The target is a toxin from Actinomycetes.

Target sequence: MRVYILPRVHKRHPELTDEDVLTAFHSVMVDARRNNETWVCIGLDSRGRNVEIVYKQIGEDVLIYHAMTPPTKKIKTELAKRRY

Starting minibinder: QNKISEDSDKGNEILDLLIKYEKDAEKYDYLKESKAVLVVLSGNSIMIHFKNDDILFIYQKDDGSWAFMEEEEPDVEFPLSSEVGEELIRIAAQ

Computed backbone of the complex, before any changes:
Amino acid sequence: MRVYILPRVHKRHPELTDEDVLTAFHSVMVDARRNNETWVCIGLDSRGRNVEIVYKQIGEDVLIYHAMTPPTKKIKTELAKRRY
Amino acid sequence: QNKISEDSDKGNEILDLLIKYEKDAEKYDYLKESKAVLVVLSGNSIMIHFKNDDILFIYQKDDGSWAFMEEEEPDVEFPLSSEVGEELIRIAAQ
Repeated sequence: MRVYILPRVHKRHPELTDEDVLTAFHSVMVDARRNNETWVCIGLDSRGRNVEIVYKQIGEDVLIYHAMTPPTKKIKTELAKRRY
Repeated sequence: QNKISEDSDKGNEILDLLIKYEKDAEKYDYLKESKAVLVVLSGNSIMIHFKNDDILFIYQKDDGSWAFMEEEEPDVEFPLSSEVGEELIRIAAQ
């Protein structure tokens, strides 16, 4: 599995490095699927920050196109509405 | 089927056709002046990343209906005909 991070993540949220985003992504226990076959999740980076992440699955690979800290209410609500 | 394309002509062709056939896509006419830099196809879902960092999604939902949406407004989803959706997938897969 390869994880790609679009440069727009750092342009919009310069407080996050690739390492911060990758650490948070690999810490994720649950995610929620969107209609456009992308996924939202919240992970924990090495600095103890909660990081919201949105990614597209491409076969076995992942493309992260959005990440920020702290997580928004919108993403928290999306995860809380996840069905079992 | 999965495909990643860096061909700017493909991404801009998909945008042009979407705007041609779907009135709601006129909202995204400003993207015609931007260059598509990445087209990602996974199943029946297309992601177009533009040079100005905007991202357009075109996809089939679980109920079989088709839609499009821009990343900055994920709650603003517009309907798309299945005929147009299937054609755009075919182009993305080329």

All structures and binding outcomes here are predictions from computer models, not measurements.

## Round 1

With the substitutions I4L, D53S and P74S, predicted binding is essentially unchanged. Leucine replaces isoleucine against target I58. S53 keeps its backbone hydrogen bond to target R8 but gives up aspartate's packing there and its salt bridge to target K11, while S74 gains a hydrogen bond to target K74. These changes may each be minor or may cancel out. The starting design remains the parent, the best design so far, on which the next round builds.

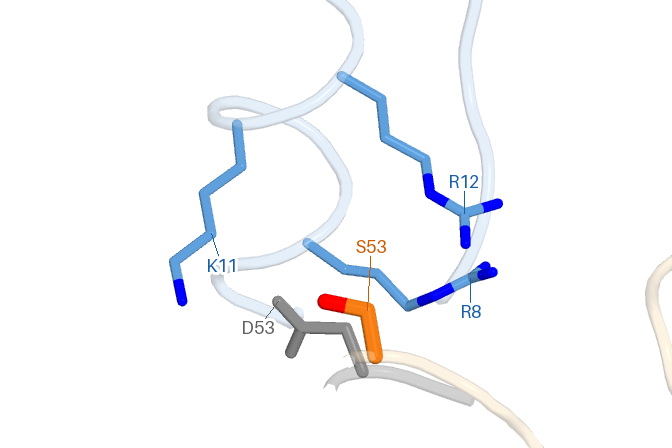
D53S near target R8, K11 and R12, with the old side chain in gray, the new one in orange and target residues in blue. Throughout, dashed lines are the polar contacts of just the one model drawn; a bond that most other predictions lack is treated as absent in the text.

## Round 2

Y21N leaves predicted binding about the same. Position 21 lies in the binder's first helix, where neither tyrosine nor asparagine makes steady contact with the target. The substitution is not kept.

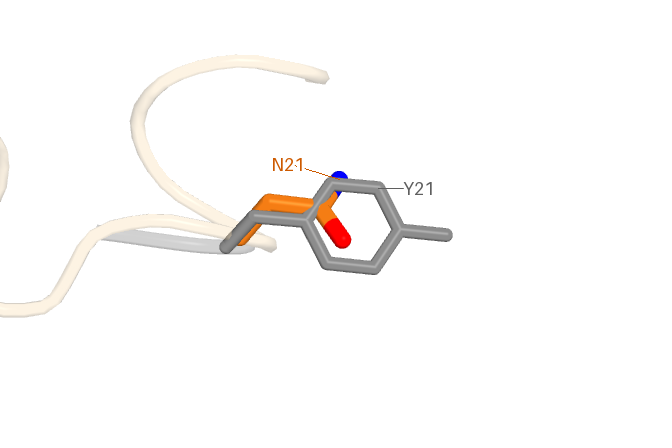
Y21N, with no target residue close enough to draw.

## Round 3

When Y21N is combined with L17F and F78Y, predicted binding improves. None of these helix and loop positions steadily touches the target, before or after, but binder E77 gains a hydrogen bond to target N35. The effect may be indirect, perhaps through the placement of the loop holding E77 and Y78. Y21N was neutral alone, and the other two cannot be separated. All three carry forward in the new parent.

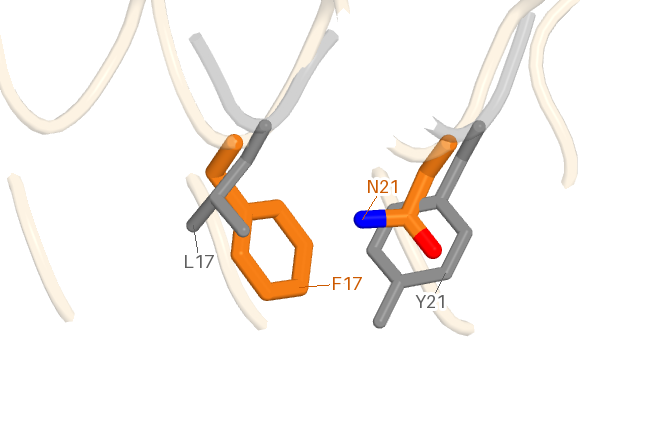
L17F and Y21N, with no target residue near enough to show.

## Round 4

V40Y reduces predicted binding. In the binder's second strand, valine packs against target K56 and I58. Tyrosine reaches target I58 and L63 instead, while binder N2 loses I58 and binder S42 loses its hydrogen bond to the backbone of target Q57. The ring is probably too bulky to let its neighbors settle, and the parent keeps valine.

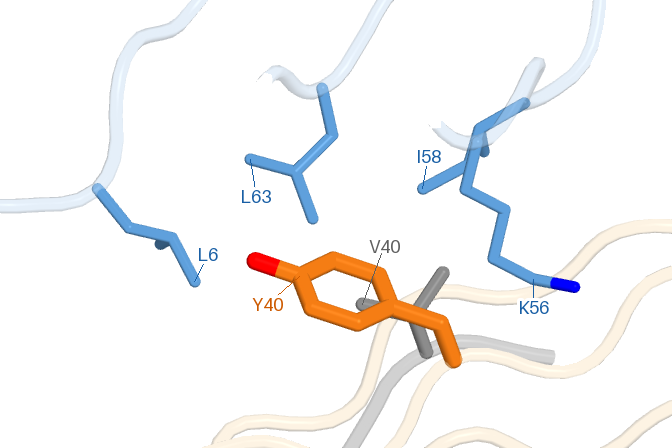
V40Y among target L6, K56, I58 and L63.

## Round 5

Together, L38Y, K61R and E71F sharply reduce predicted binding. The variant cannot be placed reliably on the target, so only the old contacts offer clues. Binder L38 grazes target L6 and L63, K61 rests against target N35, and E71 pairs with target R8 while packing on Y65. Phenylalanine cannot make that salt bridge, but any of the three could be responsible. None is kept.

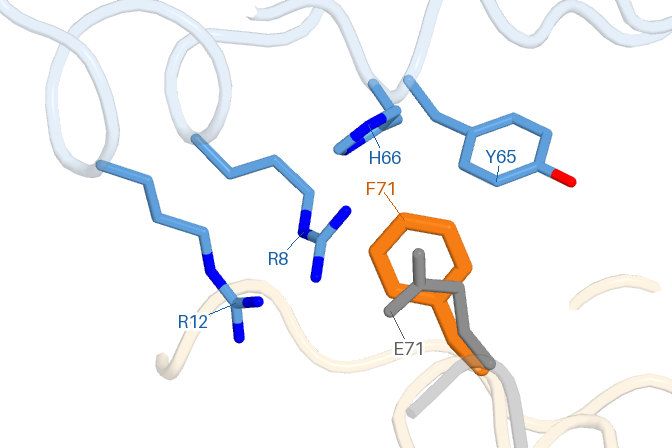
E71F laid onto the parent's pose, near target R8, R12, Y65 and H66.

## Round 6

Predicted binding falls steeply with F57G. This phenylalanine, in the binder's fourth strand, lies against target N36, T38 and Y65, whereas glycine makes no steady contact. Nearby residues rearrange and gain some contacts, but binder M47 leaves target L63 and binder E71 loses its salt bridge to target R8. The ring appears to both fill space and position its neighbors, so F57 stays.

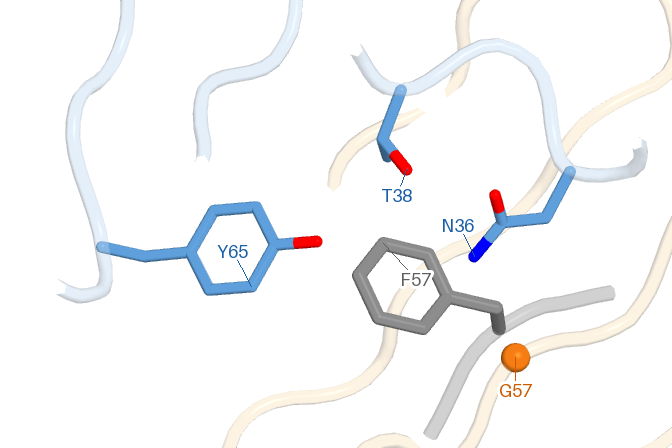
F57G beside target N36, T38 and Y65.

## Round 7

F57Y also greatly reduces predicted binding. Tyrosine still packs on target N36 and forms a hydrogen bond to Y65, but no longer touches T38. Binder M47 again loses target L63, and target R8 loses both the packing of binder D53 and the salt bridge from E71. Accommodating the hydroxyl seems to cost more than its hydrogen bond returns. The parent stands.

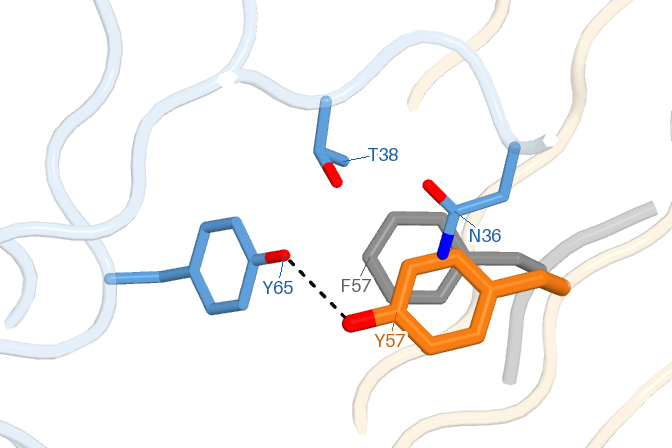
F57Y next to target N36, T38 and Y65.

## Round 8

P74K makes little difference to predicted binding. The binder's loop proline only brushes target R34 and K74, and the new lysine only brushes the latter. The bond from binder E77 to target N35 disappears without evident cost, which cautions against crediting it for the gain in round 3. Proline is retained.

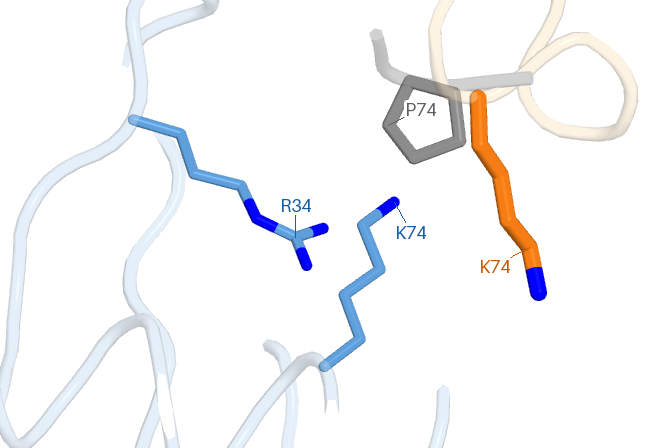
Binder P74K near target R34 and K74.

## Round 9

With D53H, E71L and E72A, predicted binding is severely reduced, and no dependable pose emerges. In the parent, these three acidic residues form salt bridges with target K11, R8 and R12, respectively. Removing them all plausibly leaves this positively charged helix without partners, though their individual shares are unknown. The variant is dropped.

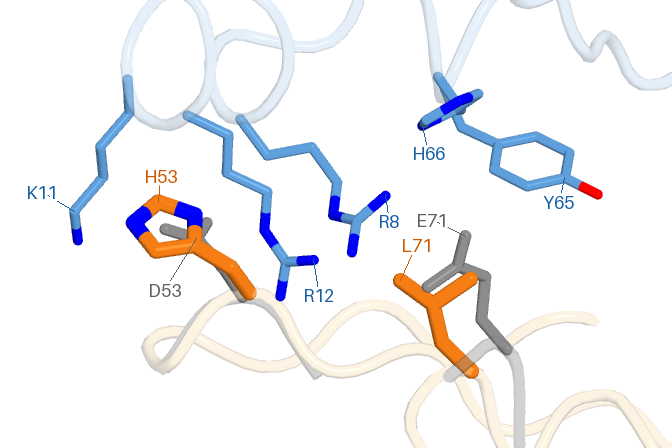
E71L and D53H overlaid on the parent's pose, with target R8, K11, R12, Y65 and H66.

## Round 10

The combination of V40Q, Y59S and K61S brings a large drop in predicted binding. The model again finds no trustworthy placement. In the parent, V40 packs on target K56 and I58, Y59 covers target N35 and N36, and K61 also touches N35. A polar glutamine and two short serines probably weaken packing at both patches at once. All three are discarded.

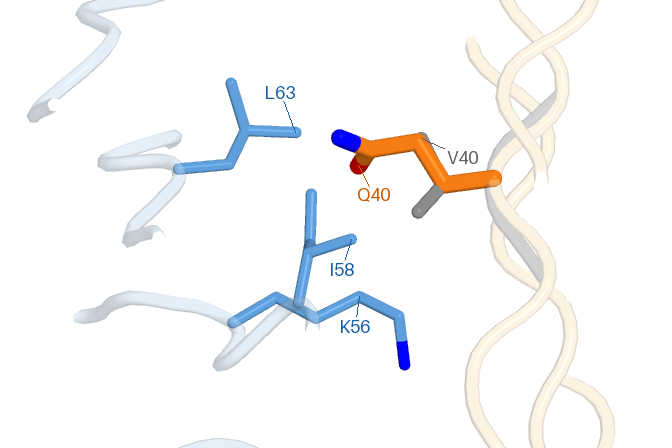
V40Q superimposed on the parent's pose, near target K56, I58 and L63.

## Round 11

Predicted binding is improved by M69Q. In the binder's fifth strand, methionine simply packs against target N36. Glutamine has a similar reach but ends in an amide, which forms a hydrogen bond with that asparagine. Binder E71 also gains a salt bridge to target R12. Matching a polar target residue with a polar partner likely helps, and this variant becomes the parent.

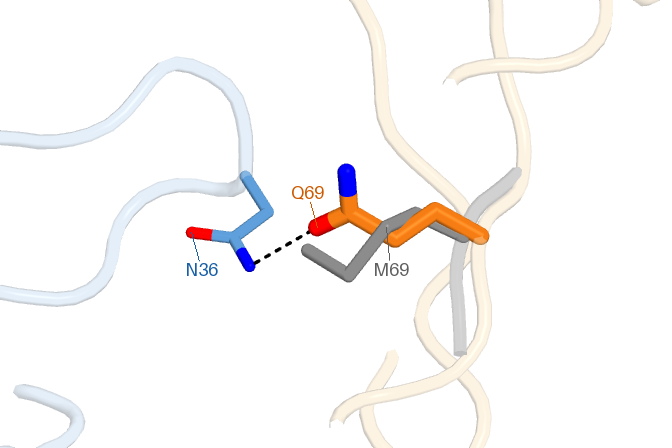
M69Q beside target N36.

## Round 12

Tried on the new parent, F57Y once more reduces predicted binding by a wide margin. This time tyrosine packs on both target N36 and T38 and bonds to Y65. Yet the losses of round 7 recur: binder M47 with target L63, and binder D53 and E71 with target R8. The repetition points to disturbed neighbors as the likelier problem, and phenylalanine remains.

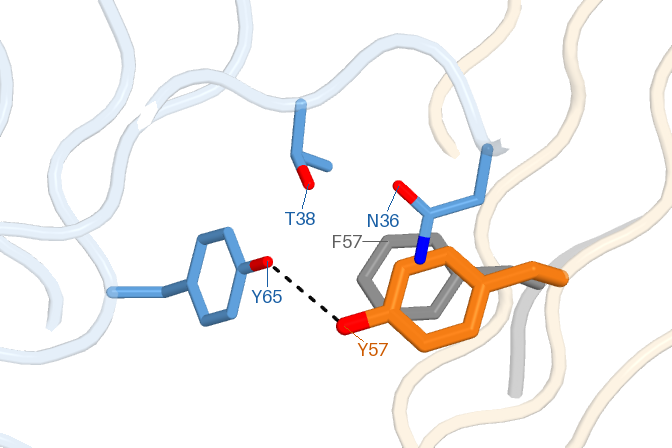
F57Y with target N36, T38 and Y65.

## Round 13

I4S leaves predicted binding much reduced. Isoleucine in the binder's first strand packs on target I58, but serine contacts target Y4 in a shifted pose. Binder N2 and V40 lose I58 too, V40 also loses target K56, and new contacts from binder S42, S45 and M47 do not compensate. Since leucine was tolerated in round 1, a sizable hydrophobic side chain here seems to hold the binder in register. I4 is kept.

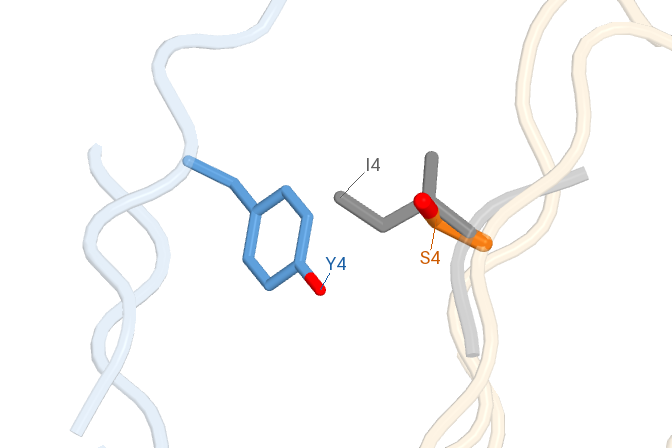
I4S near target Y4, with the parent laid onto the new pose.

## Round 14

Introducing E22D, H49N and Q69M reduces predicted binding. Binder position 22 has no steady target contact either way, and N49 packs on target L6 as histidine does. The clearest change is at binder position 69, where the hydrogen bond to target N36 reverts to simple packing. Undoing round 11 is a plausible cause, although the other substitutions may contribute. The parent is unchanged.

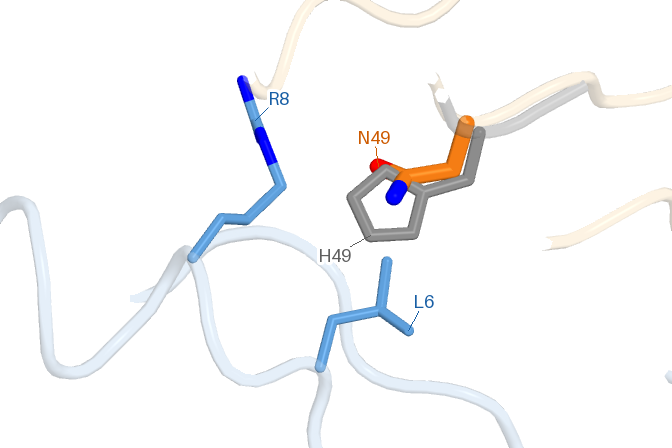
H49N near target L6 and R8.

## Round 15

Predicted binding declines with S42H, H49I and D53K. H42 trades serine's hydrogen bond to the backbone of target Q57 for packing on Q57 and a bond to the backbone of G59. I49 still touches target L6, while binder N2 loses target I58. K53 gives up the contacts with target R8 and puts a positive charge beside target K11, where aspartate made a salt bridge. That repulsion is a reasonable suspect, but it is not isolated. None of the three carries forward.

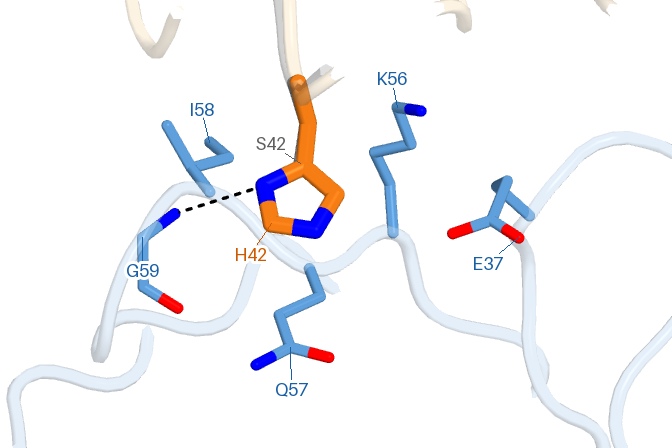
S42H near target E37, K56, Q57, I58 and G59.

## Round 16

F57W reduces predicted binding, though less drastically than glycine or tyrosine. Tryptophan keeps the packing on target N36, T38 and Y65 and extends to K56. Despite further gains nearby, binder M47 loses target K56, Q69 loses its bond to target N36, and E71 loses its salt bridge to target R8. Every replacement for F57 breaks that bridge, suggesting that phenylalanine's particular shape suits the surrounding network. It stays in the parent.

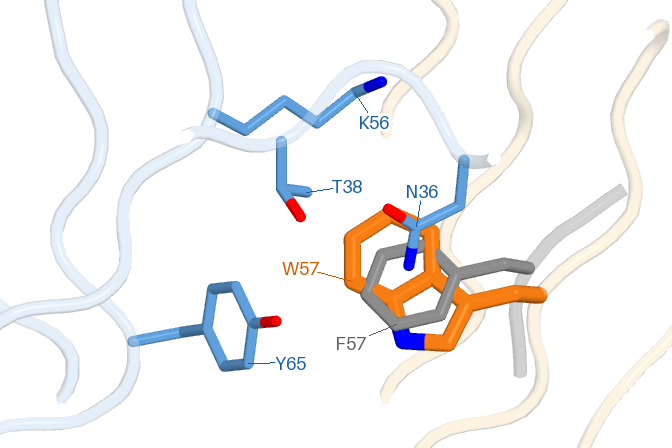
F57W among target N36, T38, K56 and Y65.

## Round 17

With D75I, predicted binding is reduced. The binder's loop aspartate forms a salt bridge with target K74, which isoleucine hardly touches. Binder E73 takes over that pairing and E72 gains one with target R8, while E77 loses target N35. These exchanges do not fully explain the decline, but a hydrophobic residue seems a poor match for the lysine. D75 is retained.

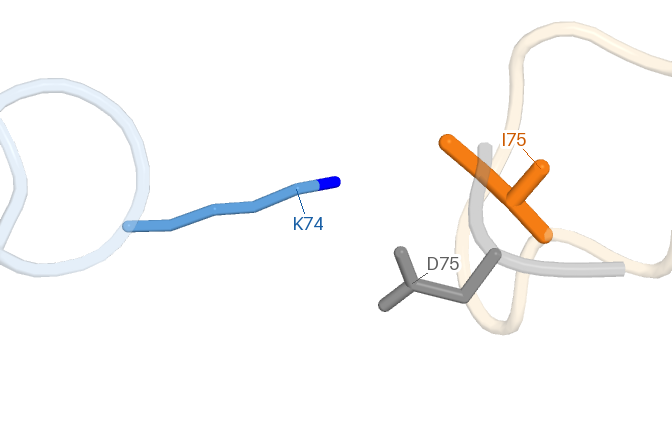
D75I near target K74, with the parent laid onto the new pose.

## What the target wants

The best design comes from round 11 and carries L17F, Y21N, M69Q and F78Y. Its modeled interface is confident, and its predicted binding is greatly improved over the start.

Final sequence: QNKISEDSDKGNEILDFLIKNEKDAEKYDYLKESKAVLVVLSGNSIMIHFKNDDILFIYQKDDGSWAFQEEEEPDVEYPLSSEVGEELIRIAAQ

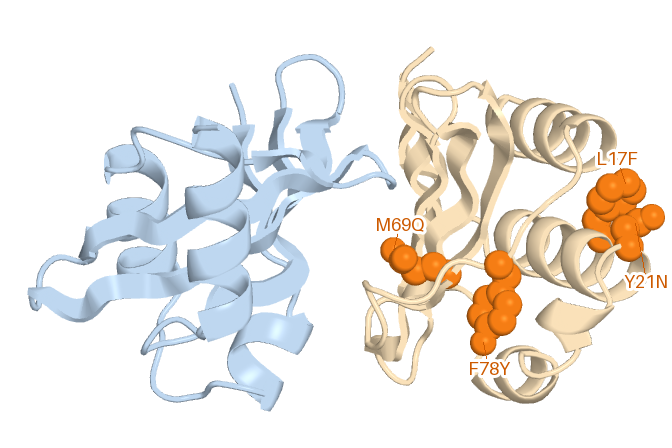
The final complex, with the target in pale blue, the binder in pale orange and side chains that differ from the start as orange spheres.

The predictions favor a binder sheet with closely fitted hydrophobic side chains. Binder position 57 prefers phenylalanine against target N36, T38 and Y65, with M47 and I55 packing nearby. Target I58 is best met by isoleucine, or perhaps leucine, at binder position 4 and a compact valine at 40.

Around this packing, the models favor polar and acidic partners. Binder Q69 bonds to target N36, and Y59 and K61 cover target N35. Binder D53, E71 and E72 face target R8, K11 and R12, while D75 pairs with target K74. Support for the trio comes only from combined substitutions, and serine at 53 was tolerated in one of them.

The changes to avoid, by these predictions, are replacing F57, shrinking I4 to serine, crowding position 40, making position 75 hydrophobic, and stripping or reversing the negative charge facing the target's basic helix. A new contact is worth having only if the neighboring contacts it disturbs matter less.